# Shaping a minibinder for a Thalassomonas transcriptional regulator

The target is a helix-turn-helix transcriptional regulator from Thalassomonas, or possibly one domain of it. The site spans several helices and loops, mixing nonpolar patches with charged and polar side chains.

Target sequence: MSSAEQLLQFNESIRAEPLLPFTITPVKPVETLTAKELFFIHQLDKITAEHHHDLLFNSSVAAKLLATSQRQLHRKLTQLFQKNFTQYLGQYRLARALPLLKTGLQIVLICDMVGFSSPSYFAKCFKKTYGITPKQFQQGKR

Starting 65-residue minibinder: EIILEFLEAAYEAFQRALKKAVEKSKESGRSEEEIDYIIEIYEDLYIRNVKITLKELLKHERRRQ

The binder has two helices joined by a loop. All structures and binding outcomes here are computed; none comes from an experiment. Each round alters the incumbent, the best design so far, and changes carry forward only if they improve on it.

## Round 1: I41L/N49D/R63K

On binder helix 2, I41 rests against target F22, L38 and H42. Binder N49 touches target L20 and hydrogen-bonds to R96, while binder R63 grazes target L109. Is I41L/N49D/R63K predicted to improve or worsen binding?

Prediction: It worsens binding greatly, leaving no reliable placement for the binder. Burying a charge beside target L20 may be costly, but the three effects cannot be separated.

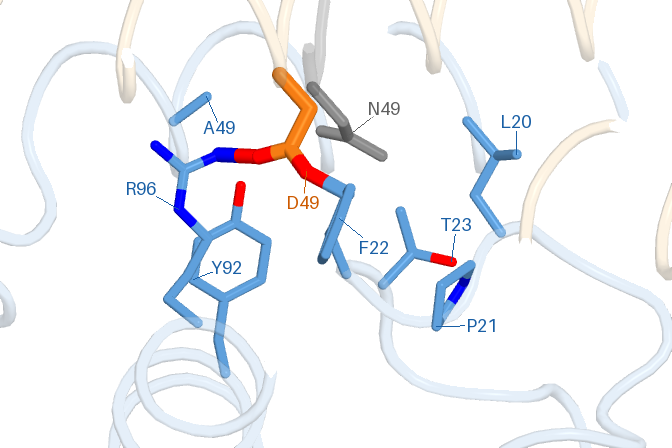
N49D near target L20, F22 and R96, with the old side chain gray, the new one orange and target residues blue. The close-ups each come from a single predicted structure, whose polar contacts are dashed; some don't hold up in repeat predictions, and the text doesn't count them.

## Round 2: Y42E

Binder Y42, on helix 2, lies against target P21, F22 and V30. True or false: with Y42E, the design is expected to bind less well than the incumbent?

Prediction: True, far less well. No convincing complex forms, probably because a charged carboxylate is a poor substitute for a ring on this nonpolar patch.

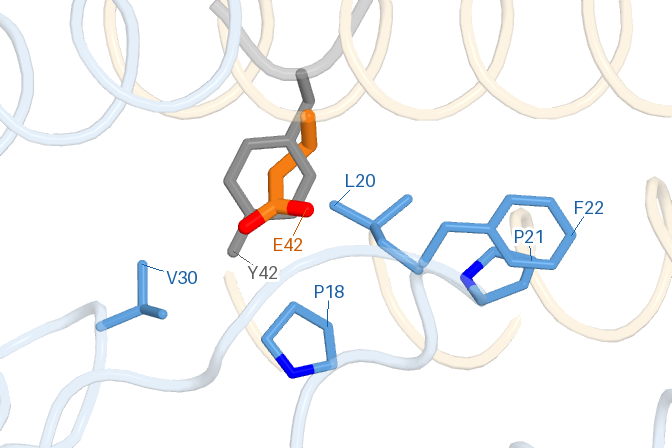
Y42E beside target P21, F22 and V30.

## Round 3: R30K

In the binder's loop, R30 hydrogen-bonds to the backbone of target E31 and L33. Does R30K weaken or strengthen the modelled grip?

Prediction: It strengthens the grip, and R30K is carried forward. Lysine keeps the bond to target L33 and leans on E31, while binder I41 loses target F22. Its smaller charged tip may fit better beside the acidic glutamate.

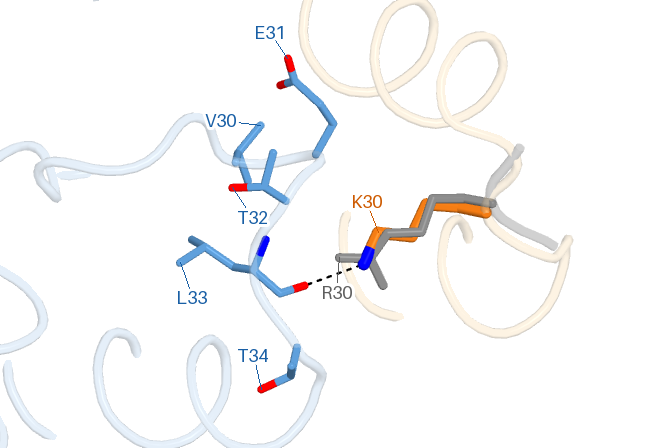
R30K with target E31, T32 and L33.

## Round 4: E56T

Binder E56, on helix 2, only brushes target H52, L100 and M113. How does E56T alter the computed interaction?

Prediction: The interaction is diminished. Yet threonine settles against target L100 and M113, and binder N49 gains a hydrogen bond to the backbone of target P21. These contacts do not explain the decline.

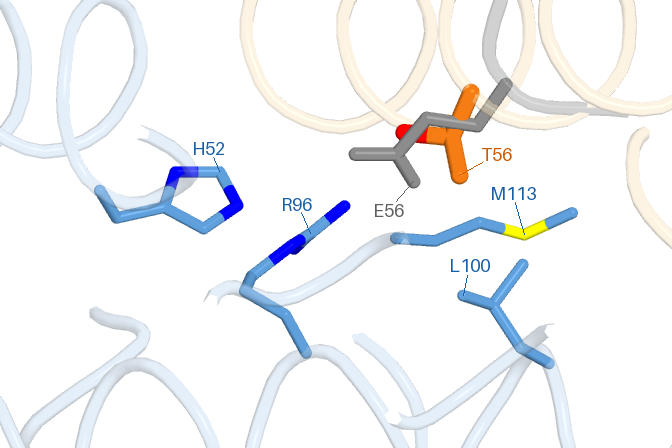
E56T among target H52, L100 and M113.

## Round 5: Y42F

Binder Y42 still covers target P21, F22 and V30. Does Y42F improve or worsen predicted binding?

Prediction: Neither; it looks neutral, so tyrosine stays. Phenylalanine covers the same residues, although binder R63 loses a salt bridge to target D112. Taken with Y42E, this suggests that the ring matters more than its hydroxyl.

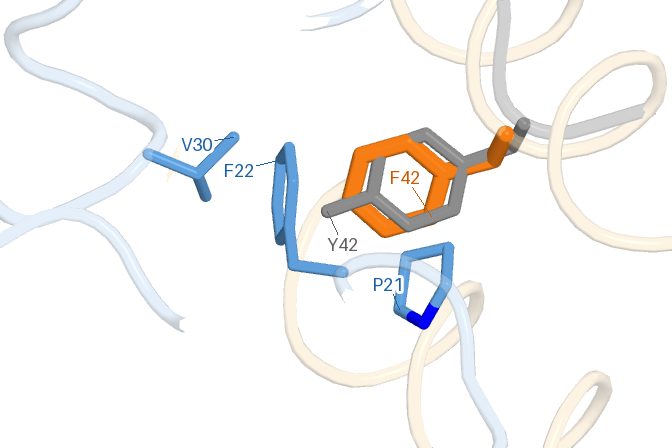
Y42F beside target P21, F22 and V30.

## Round 6: A21L/T53S

Binder A21, on helix 1, skims target V30, and T53, on helix 2, hydrogen-bonds to target R96. True or false: A21L/T53S lowers predicted binding?

Prediction: True, and sharply. The binder has no dependable position. Leucine may crowd its surroundings, or serine may anchor less well without threonine's methyl group; neither is tested alone.

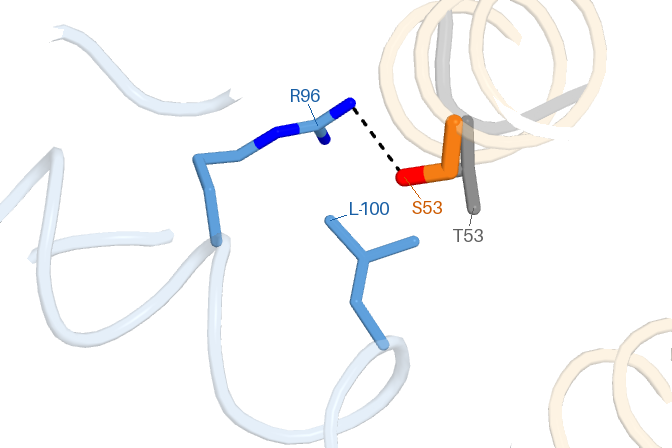
T53S with target R96 and L100.

## Round 7: I41S/L45I

On binder helix 2, I41 touches target H42, and L45 nestles among target P21, F22, H42 and D45. Is I41S/L45I expected to loosen or tighten the grip?

Prediction: It loosens the grip severely, and the bound arrangement becomes uncertain. Serine removes nonpolar surface, while isoleucine branches closer to the backbone than leucine. Either could disturb this central packing.

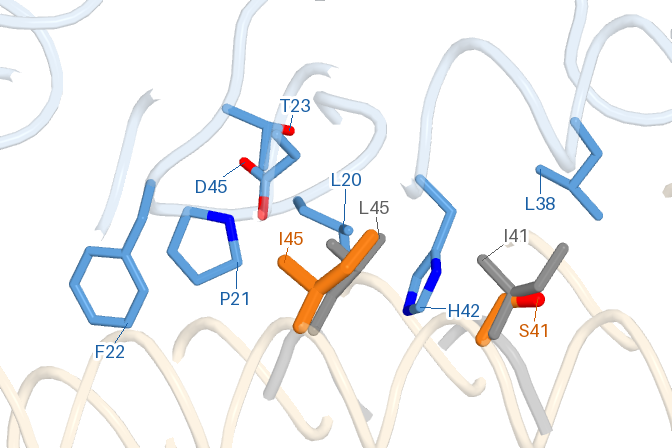
I41S/L45I facing target P21, F22, H42 and D45.

## Round 8: I41L

Binder I41 has target H42 as its main partner. What does I41L alone do to the modelled interaction?

Prediction: It diminishes the interaction, even though leucine reaches target L38 as well as H42. The two side chains are isomers, so shape is the likely cause, perhaps a preference for branching near the backbone.

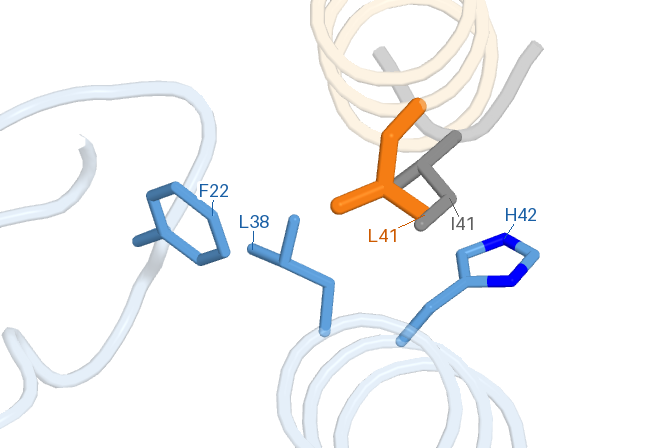
I41L with target F22, L38 and H42.

## Round 9: I38V/I52Y

On binder helix 2, I38 scarcely reaches target L38, while I52 sits against target A49 and R96. Is I38V/I52Y predicted to help or hurt binding?

Prediction: It hurts binding. Valine remains peripheral, and tyrosine only grazes target A49. Binder L57 gains target T103, but the salt bridge from binder R63 disappears. Lost packing at position 52 is a plausible cause.

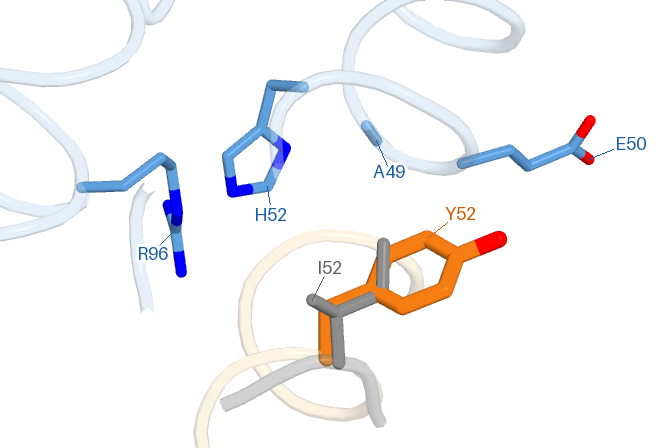
I52Y near target A49, H52 and R96.

## Round 10: D44G/E56K

Binder D44, on helix 2, touches and hydrogen-bonds to target H42; binder E56 lightly contacts target H52, L100 and M113. True or false: D44G/E56K falls short of the incumbent in predicted binding?

Prediction: True, by a wide margin. Glycine nearly lets go of target H42. Lysine meets target L100 and M113 and hydrogen-bonds to H52 and the M113 backbone. Binder R48 gains target D45, but binder T53 loses its bond to target R96. The lost hydrogen bonds, or glycine's tendency to loosen helices, may outweigh the gains.

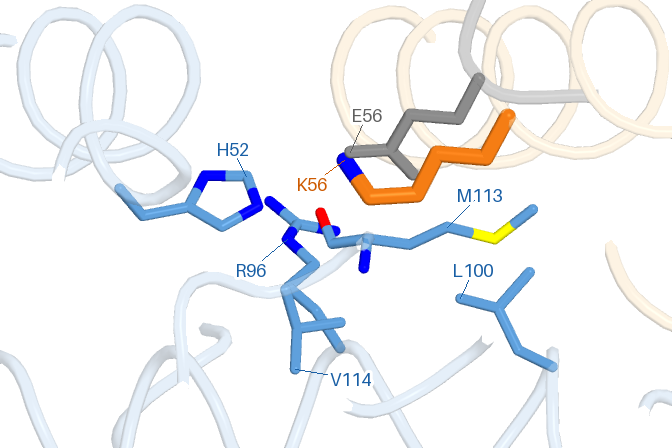
E56K among target H52, R96, L100 and M113.

## Round 11: Y37L/R48D/T53W

Along binder helix 2, Y37 covers target A35 and L38, R48 lies against target A49 and the similarly charged K46, and T53 hydrogen-bonds to target R96. Does Y37L/R48D/T53W weaken or strengthen the computed grip?

Prediction: It weakens the grip drastically, and no trustworthy complex emerges. Aspartate might relieve repulsion from target K46, but any benefit seems overwhelmed, perhaps by tryptophan's bulk or the missing tyrosine ring.

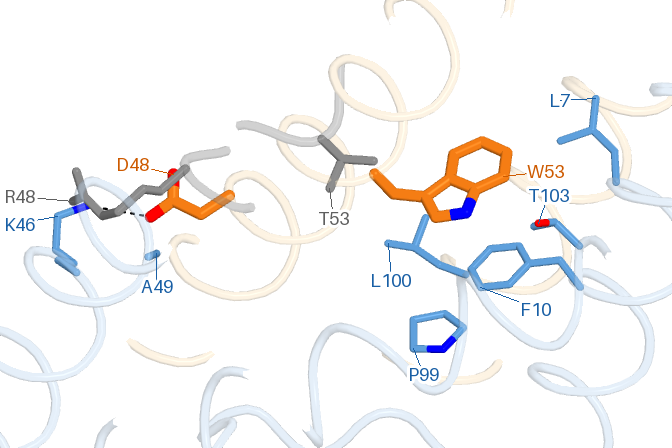
R48D/T53W with target K46, A49, P99 and L100.

## Round 12: I2N/R16Y/L45N

On binder helix 1, I2 touches target T103 and R16 brushes target R15. Binder L45 contacts target P21, F22, H42 and D45. How does I2N/R16Y/L45N affect the predicted interaction?

Prediction: The interaction is diminished. Binder N2 adds a hydrogen bond to the target T103 backbone, and binder Y16 finds no lasting partner. Binder N45 hydrogen-bonds to target H42 and the P21 backbone but packs only against P21. Binder I41 regains target F22, while binder Y42 loses target F22 and V30. The new polar bonds apparently cannot replace the lost packing.

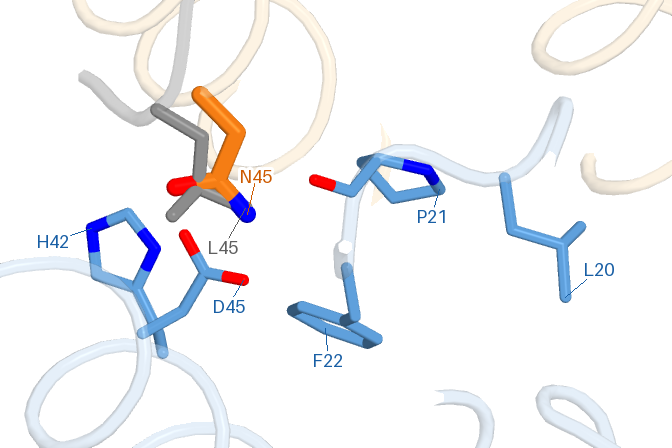
L45N amid target P21, F22, H42 and D45.

## Round 13: I52Y

Binder I52 rests on target A49 and R96. Does I52Y by itself improve or worsen modelled binding?

Prediction: It worsens binding. Tyrosine turns to target H52, hydrogen-bonding to it and to the M113 backbone, and binder R63 loses its salt bridge. Both designs with this tyrosine give up the original packing, suggesting that a compact side chain fits better.

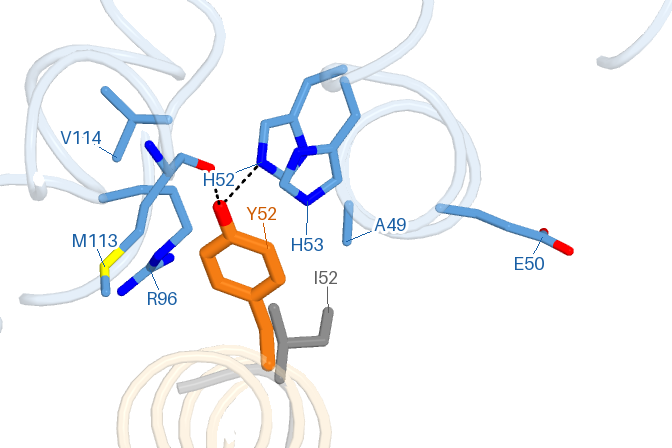
I52Y with target A49, H52, R96 and M113.

## Round 14: Y37H

Binder Y37 lies across target A35 and L38. True or false: Y37H is expected to reduce binding?

Prediction: True, the design binds less well. Histidine holds no stable contact, and binder H60 loses target L105. A smaller, more polar ring probably covers this nonpolar surface poorly.

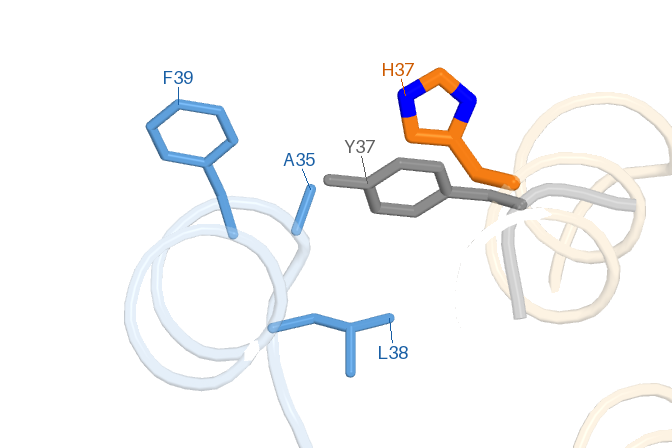
Y37H near target A35, L38 and F39.

## Round 15: F6A/A10Y/L57I

On binder helix 1, F6 meets target P99 and A10 skims target L20; on helix 2, L57 meets target L100. Does F6A/A10Y/L57I loosen or tighten the predicted grip?

Prediction: It loosens the grip greatly. None of the new residues keeps a persistent target contact, although binder N49 gains a hydrogen bond to the target P21 backbone. Uncovering target P99 and L100 likely contributes, but no single change can be blamed.

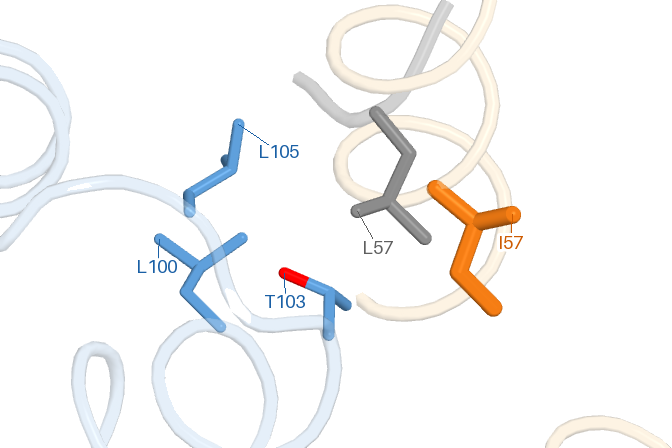
L57I near target L100, T103 and L105.

## Round 16: I2P/K24A

On binder helix 1, I2 contacts target T103 and K24 contacts target E31. How does I2P/K24A alter the modelled interaction?

Prediction: The interaction is enhanced, and both changes join the incumbent. Each position keeps its partner. Binder I38 gains target V30 and binder L57 gains target T103, while binder R63 loses its salt bridge. Proline suits a helix start and alanine favors helices, so the pair may help seat the binder.

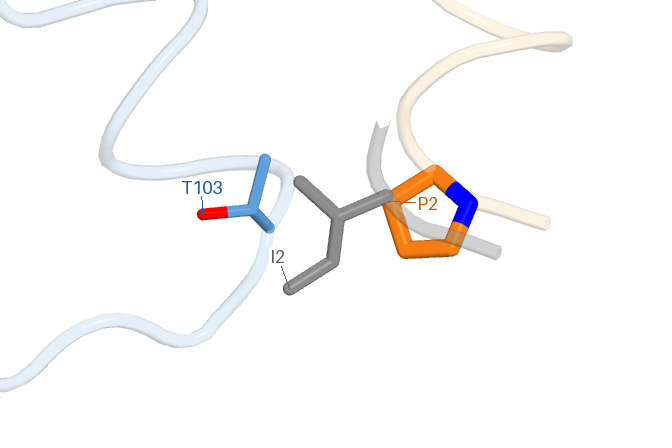
I2P beside target T103.

## Round 17: A13M/E40F/I41V

Binder A13, on helix 1, grazes target A16. On helix 2, E40 has no consistent partner and I41 touches target H42. Is A13M/E40F/I41V predicted to improve or worsen binding?

Prediction: It improves binding, and all three changes are kept. The binder shifts, with methionine reaching target F10, F22, L98 and P99. Phenylalanine meets target H42, and valine meets L38 and H42.

Binder P2 trades target T103 for L105, and binder E5 and F6 gain target T103 and L100, respectively. Binder Y37 loses target A35, and binder I38 loses target V30. Broader nonpolar burial probably helps, though the credit belongs to the combination.

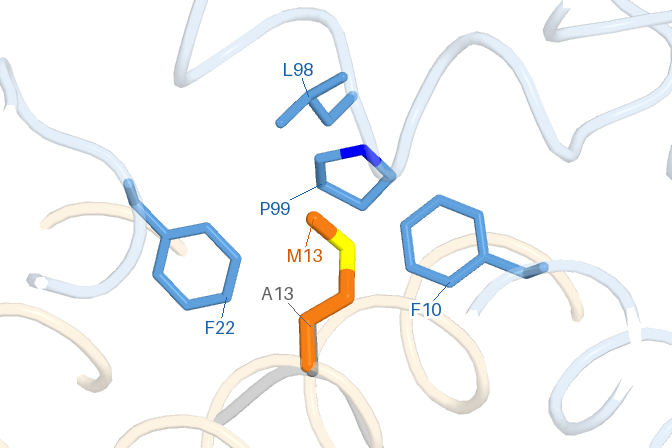
A13M with target F10, F22, L98 and P99, the old binder overlaid on the new pose.

## Round 18: I38V

Binder I38 now rests against target L38. True or false: with I38V, predicted binding drops below the incumbent's?

Prediction: False; the design binds about as well, and isoleucine stays. Valine keeps the same contact, so the extra carbon appears dispensable.

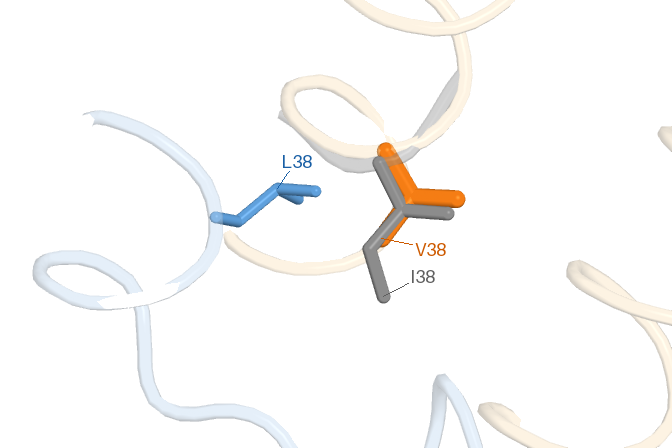
I38V beside target L38.

## What the target wants

The best design comes from round 17 and carries I2P/A13M/K24A/R30K/E40F/I41V. It is predicted to bind far better than the starting design, with a confidently modelled interface.

Final sequence: EPILEFLEAAYEMFQRALKKAVEASKESGKSEEEIDYIIFVYEDLYIRNVKITLKELLKHERRRQ

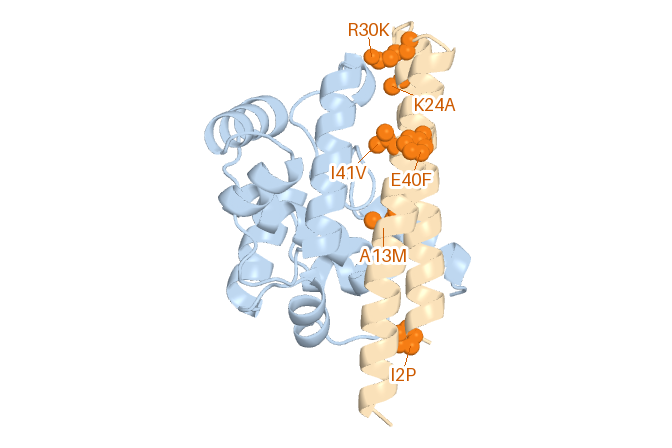
The final complex, with the target pale blue, the binder pale orange and side chains that differ from the start as orange spheres.

The predictions favor a nonpolar face on binder helix 2. Its center has an aromatic ring at 42 and leucine at 45 against the target loop around P21, with isoleucine or valine at 41 beside target H42. Tyrosine at 37, isoleucine at 52 and leucine at 57 extend this face to target L38, A49 and L100, respectively, while 38 accepts isoleucine or valine. On helix 1, F6 and M13 cover the patch around target P99, although M13, like F40, V41, P2 and A24, is supported only in combination.

Among polar contacts, the predictions favor lysine at binder position 30, beside target E31 and L33. The best design also keeps binder D44, N49, T53 and E56, which hydrogen-bond to target H42, Y92, R96 and H53, respectively.

They disfavor glutamate at 42, histidine at 37, leucine at 41, tyrosine at 52 and threonine at 56, as well as the combinations that put small polar residues at 41 or 45. Preserving well-fitted nonpolar packing appears more useful here than adding hydrogen bonds at its expense.